Q: What are the target and the starting design?

A: The target is a bacterial HPt domain-containing protein, possibly just one domain of it: MQIDRARALQELGISEKLFNELLEIFIEQTESALKIFEETVYNKDYEEIRKNAHFIKGSAGNLRIDGIQGMAKEIERGAIEQQDIIVIKNNIGKLRVFFEEVKKEVSDG

The binder is a nanobody of 113 residues: QVQLQESGGGLVQAGGSLRLSCAASGNDFSSMIMGWYRQAPGKEREFVAAIFYGGTARYADSVKGRFTISRDNAKNTVYLQMNSLKPEDTAVYYCASLGGEYWGQGTQVTVSS

A model of the two together, with the target as the first chain:
Amino acid sequence: MQIDRARALQELGISEKLFNELLEIFIEQTESALKIFEETVYNKDYEEIRKNAHFIKGSAGNLRIDGIQGMAKEIERGAIEQQDIIVIKNNIGKLRVFFEEVKKEVSDG
Amino acid sequence: QVQLQESGGGLVQAGGSLRLSCAASGNDFSSMIMGWYRQAPGKEREFVAAIFYGGTARYADSVKGRFTISRDNAKNTVYLQMNSLKPEDTAVYYCASLGGEYWGQGTQVTVSS
């Protein structure tokens, strides 16, 4: 379970309706960010990988989606350290798995 | 970390407009969902508006159509344009990261009838 709604609503201090609206925006933007990873990994563009991961990390943290935040933090760190691109690609794959879980939890809720 | 300072509050007649500004400092501002909250005397703090880094915004129903949140990422600044102000909008307005991890000290908005 990627989203603890009770915790998120309490910590964010917003209605469930508004939280769902913010989740939909997050999903749209994270989908776009995951597509950006395809090009930037292919080109080994570590700075763009870093920026893209940083963006996902921040928004996931605000919404209390800890799994996404943590994986984005690892991808960001890997880009800063210029890890082997295969390691970064594998971590992006794990991020996508977590993201698919988030999308399912939003559609099922 | 992130430090936030609001400005632009004041006294205005009903129907008038004000623009609030929030200056942010710190490395993480560019990745954060930023927002405005408000608290009227004797009431709980309530959400007003939030804006994602890319500019997509959402609003509380009570201000939708009257308030516009925006951000200038080059200046690390968030704005709240408040139009068609009502006495009910009287409150201390706080700039914050979504969820309240970082808060400004607040700026008073008073709307006279």

Numbering runs sequentially along each chain, not by an antibody scheme. All structures and outcomes here are computed predictions, and none comes from an experiment.

Q: How does the nanobody sit?

A: It covers a mostly helical surface. In CDR1, S31 rests against target H54, and I33 against target S59, N62 and L63. In CDR2, F52 lies on target L22, I25, F26 and Q29, while R58 forms a salt bridge with target E21. In CDR3, L98 meets target L12, L22 and N62, and G99 makes a backbone hydrogen bond to target R64. Framework residues Y37, F47 and D61 reach the stretch from target L12 to L18.

Q: Each trial mutates the parent sequence, the best binder so far. What do I33E and L98S do?

A: They are strongly disfavored by the calculation, and the binder has no reliable placement. Both original side chains are hydrophobic and meet at target N62, with leucines nearby. A charge and a small hydroxyl probably cannot replace that greasy contact.

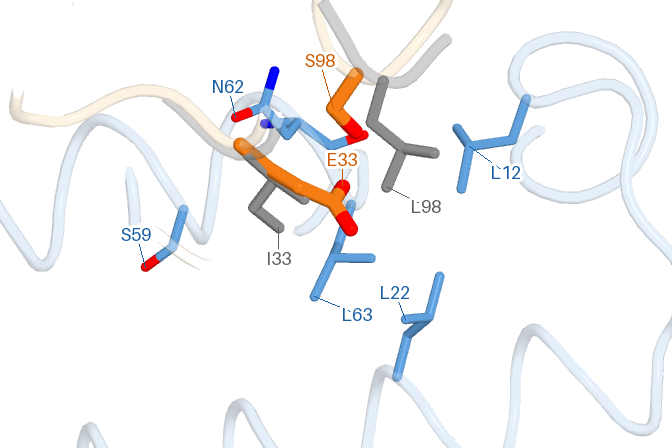
I33E and L98S, laid onto the earlier pose near target L12, L22, S59, N62 and L63, with old side chains gray, new ones orange and target residues blue. Dashes in these pictures mark polar contacts in a single prediction; the description keeps to bonds found in a majority of the models.

Q: What about I33V with E101K?

A: The pair is far inferior by the score, with no dependable pose. Valine offers one carbon less to target S59, N62 and L63. Binder E101 has no steady target contact, but reversing its charge could still matter.

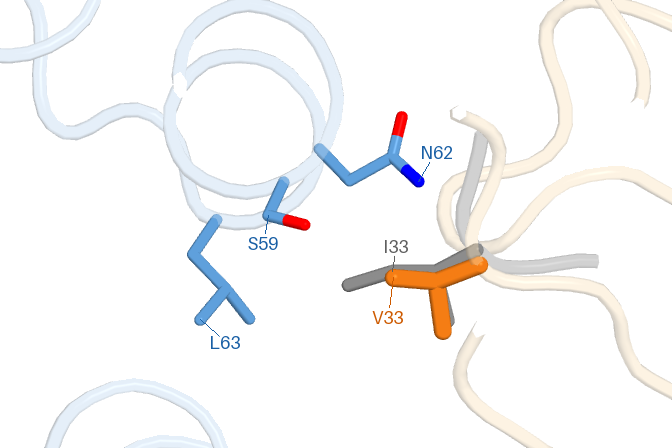
I33V beside target S59, N62 and L63.

Q: And I33Y with G99M?

A: These are predicted to diminish binding sharply, leaving the docking uncertain. Tyrosine may crowd the isoleucine's site, and methionine may restrict the glycine backbone that bonds to target R64.

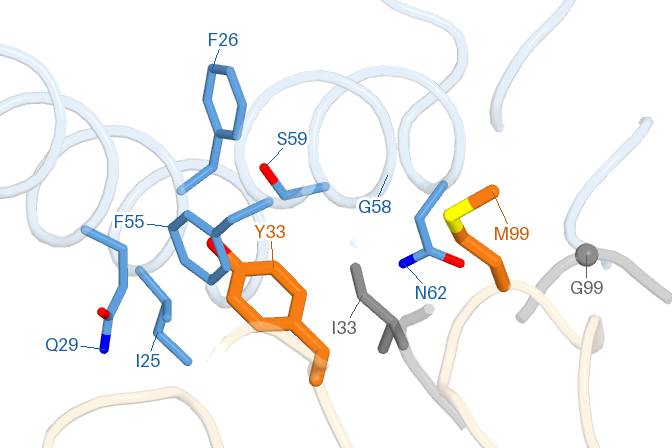
I33Y and G99M, with target residues including F55, S59 and N62.

Q: How do S31H and F52N fare?

A: The calculation disfavors them heavily and settles on no clear pose. Asparagine gives up the ring that covers target L22, I25 and F26. Histidine adds bulk where the serine lies against target H54 and shares a backbone hydrogen bond with target S59.

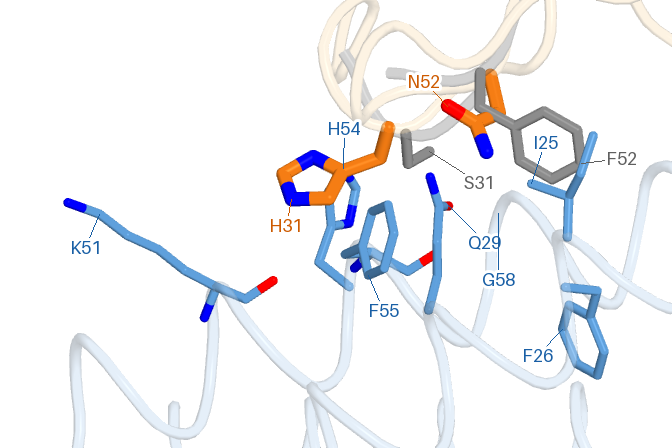
F52N and S31H, laid onto the earlier pose near target I25, F26, H54 and F55.

Q: What happens with I33V and G99R?

A: This variant is much inferior by the score and cannot be placed with confidence. Valine again shortens the contact near target L63, while the new arginine may be repelled by target R64. Both I33V variants carry a second mutation, so valine's own effect stays unknown.

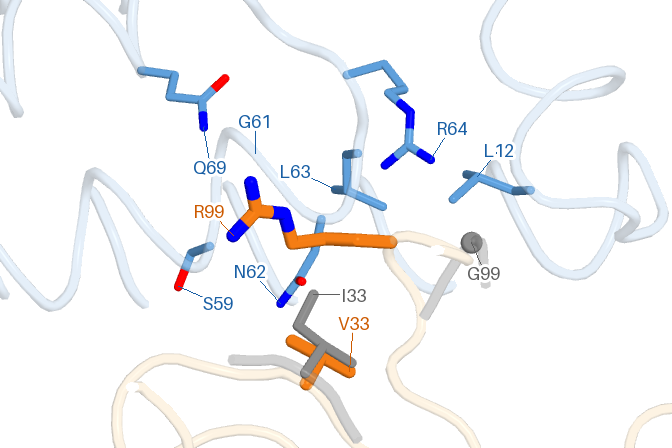
G99R and I33V near target S59, N62, L63 and R64.

Q: What of S31F, F52E and R58Y together?

A: A large drop in binding is predicted, with no trustworthy pose. Glutamate brings charge to the hydrophobic patch under F52, tyrosine cannot keep the salt bridge to target E21, and phenylalanine may be too big beside target H54.

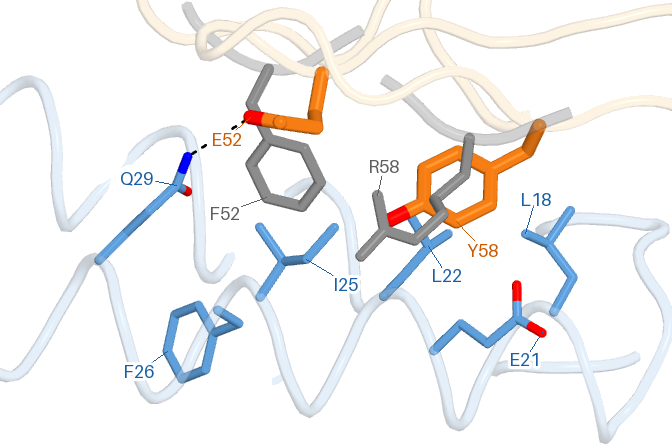
R58Y and F52E near target E21, L22, I25 and F26.

Q: How about F29Y and G54L?

A: They are favored by the calculation and enter the parent sequence. Binder position 29 has no steady target contact with either ring. In CDR2, G54 has none either, but leucine reaches target Q29 and F55. That added nonpolar contact is a plausible cause, though the two mutations are not tested separately.

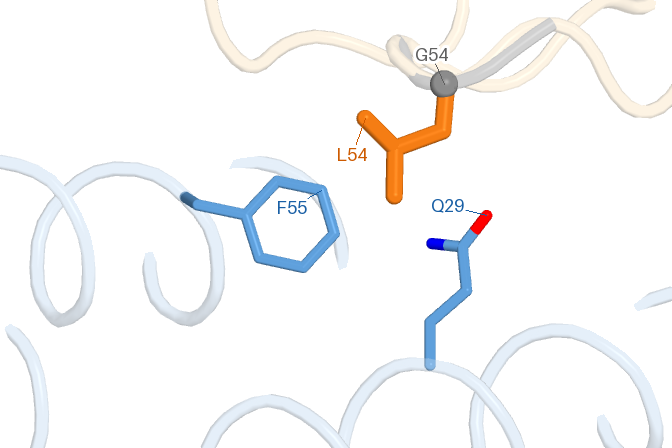
G54L beside target Q29 and F55.

Q: What do D28E, S30D and Y53R do?

A: They are predicted to boost binding, and all three carry forward. Binder D28 rests on target H54, whereas the longer glutamate forms a salt bridge with target K57. S30 only grazes H54, but aspartate hydrogen-bonds to it. R53 lies against target F55 as the tyrosine does, a contact that suits arginine's long, flat-tipped side chain. The new polar pairings may explain the gain, but no single mutation can be credited.

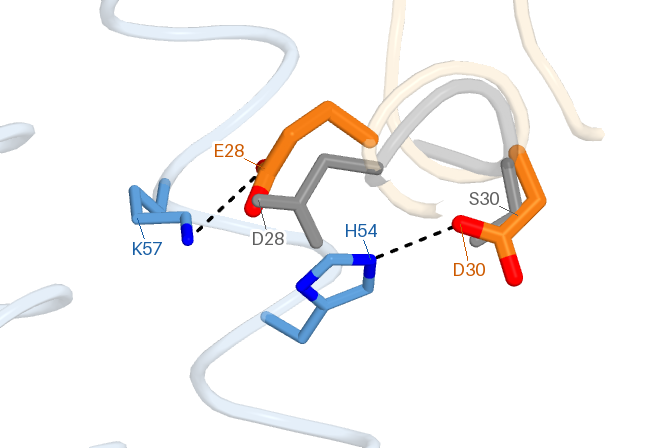
D28E and S30D with target H54 and K57.

Q: And I33M with Y59L?

A: By the score these are far inferior, and the pose becomes unreliable. Methionine is hydrophobic but unbranched, so it may fit target S59, N62 and L63 less snugly. Binder Y59 only brushes target L18, though it could help support the nanobody's own fold.

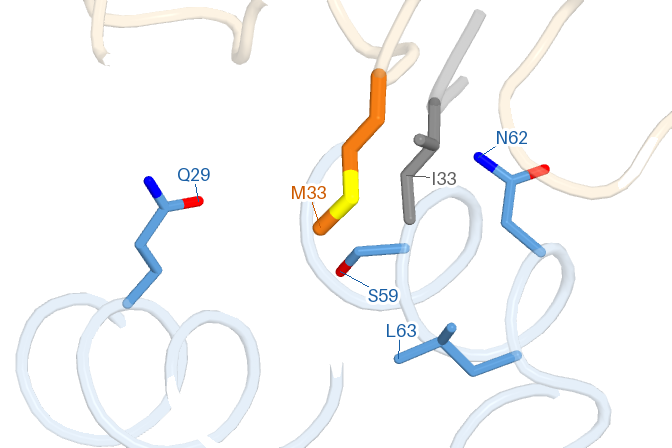
I33M near target Q29, S59, N62 and L63.

Q: What comes of D30S, S31L and I33L?

A: The calculation strongly disfavors the set and finds no convincing placement. D30S removes the carboxylate that bonds to target H54, and S31L adds bulk against that same histidine. I33L keeps the size but moves the branch, which may matter if the fit depends on shape.

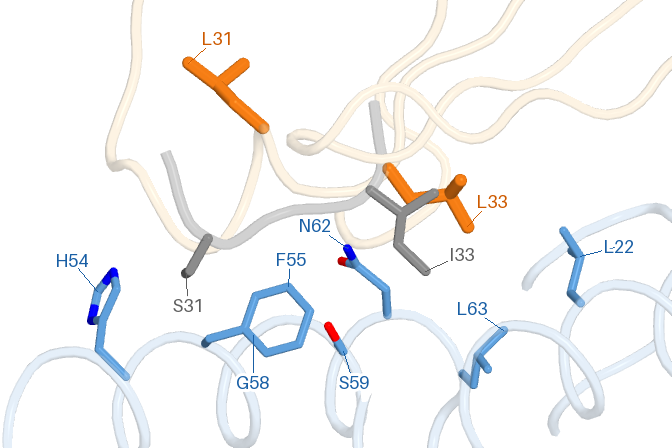
I33L and S31L near target H54, F55, S59, N62 and L63.

Q: How do N27R, S31N and S97N compare with the parent sequence?

A: Predicted binding is greatly diminished, with no firm pose. Binder N27 and S97 make only glancing contact with target H54 and N62, respectively, while S31 sits directly on H54. All three replacements are larger, so crowding is possible.

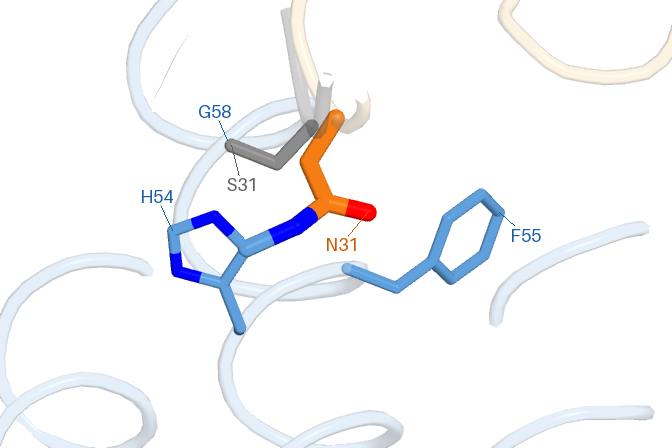
S31N near target H54, F55 and G58.

Q: What about S31Q and I33Q?

A: They are heavily disfavored by the calculation, and the binder's position is unresolved. One glutamine lengthens the side chain against target H54. The other puts a polar amide where isoleucine meets target L63.

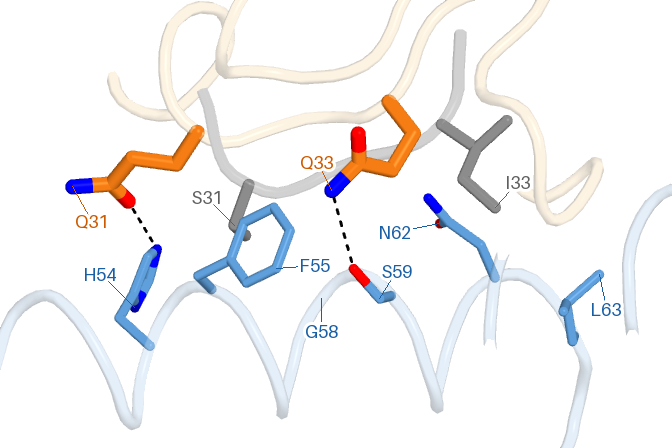
I33Q and S31Q near target H54, S59, N62 and L63.

Q: And S31H with F52W?

A: This pair is much inferior by the score, again without a reliable pose. Tryptophan keeps an aromatic ring for target L22, I25 and F26, but may be too broad. Histidine beside target H54 could also account for the loss, so tryptophan cannot be judged alone.

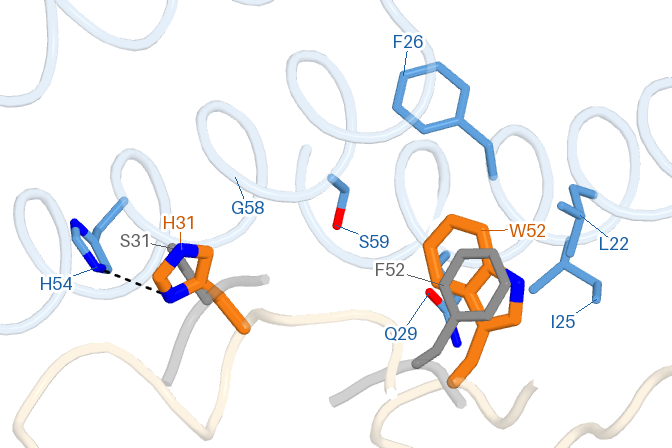
F52W and S31H near target L22, I25, F26 and H54.

Q: What do T56N and L98V give?

A: They are predicted to diminish binding, though the binder still docks. In CDR2, asparagine touches target I25 just as threonine does. V98 keeps the contact with target L12 and the backbone hydrogen bond to N62, but no longer nestles against N62, perhaps because it is shorter. Binder R58 also loses its contact with target L18.

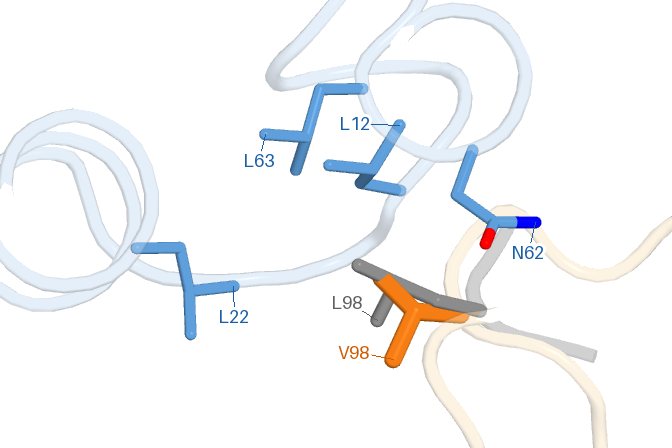
L98V near target L12, L22, N62 and L63.

Q: And T56N with G100S?

A: This combination is superior by the score and becomes the parent sequence. N56 again touches target I25, and CDR3 position 100 has no steady contact before or after. Three interactions even disappear: binder E28's salt bridge to target K57, Y37's hydrogen bond to the target L12 backbone, and L54's contact with target Q29. The contacts do not explain the gain. Since T56N appears in both trials, L98V is the likelier cause of the previous loss.

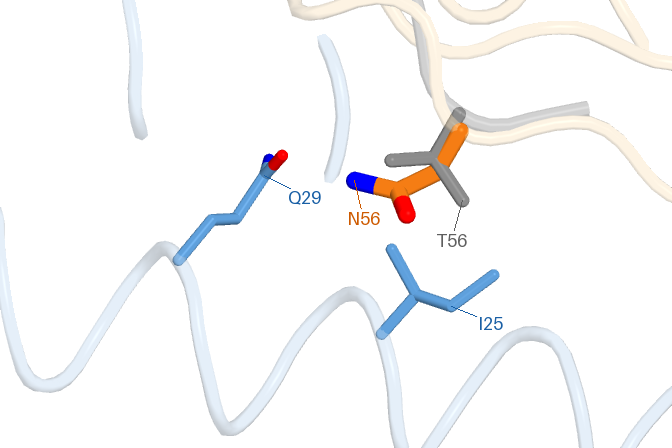
T56N beside target I25 and Q29.

Q: How do S31Q and L98Y fare?

A: The calculation disfavors them by a wide margin and yields no dependable pose. S31 now lies against both target H54 and F55, where glutamine may not fit. Tyrosine could likewise overfill the leucine's place between target L12 and N62.

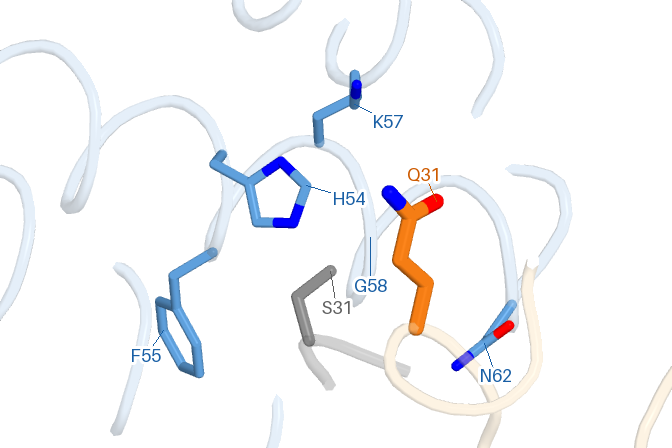
S31Q near target H54, F55 and G58.

Q: Which design is best overall?

A: It is the one carrying D28E, F29Y, S30D, Y53R, G54L, T56N and G100S: QVQLQESGGGLVQAGGSLRLSCAASGNEYDSMIMGWYRQAPGKEREFVAAIFRLGNARYADSVKGRFTISRDNAKNTVYLQMNSLKPEDTAVYYCASLGSEYWGQGTQVTVSS

It is far superior to the start by the score, and its interface is predicted with confidence.

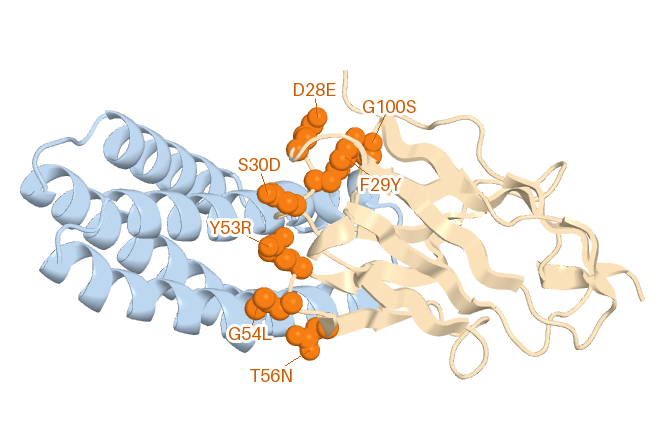
The final complex, target pale blue and binder pale orange, with side chains that differ from the start as orange spheres.

Q: What does this target want from a binder?

A: The predictions favor preserving the core: a small serine at binder position 31 against target H54 and F55, isoleucine at 33 against S59, N62 and L63, phenylalanine at 52 over L22, I25 and F26, and leucine at 98 against L12 and N62. They also favor keeping R58 paired with target E21, G99 bonded to target R64, and F47 on target I14 and L18.

The favored variants change the surroundings, offering an aspartate at binder position 30 to target H54, and arginine and leucine at 53 and 54 to target F55. Position 56 accepts asparagine against target I25.

The predictions argue against bulk at binder position 31, polar or charged groups at 33 and 52, and resizing 98. Even similar hydrophobic replacements at 33 appear only in disfavored variants. Because every trial combines mutations, these preferences are inferred from patterns rather than from isolated changes.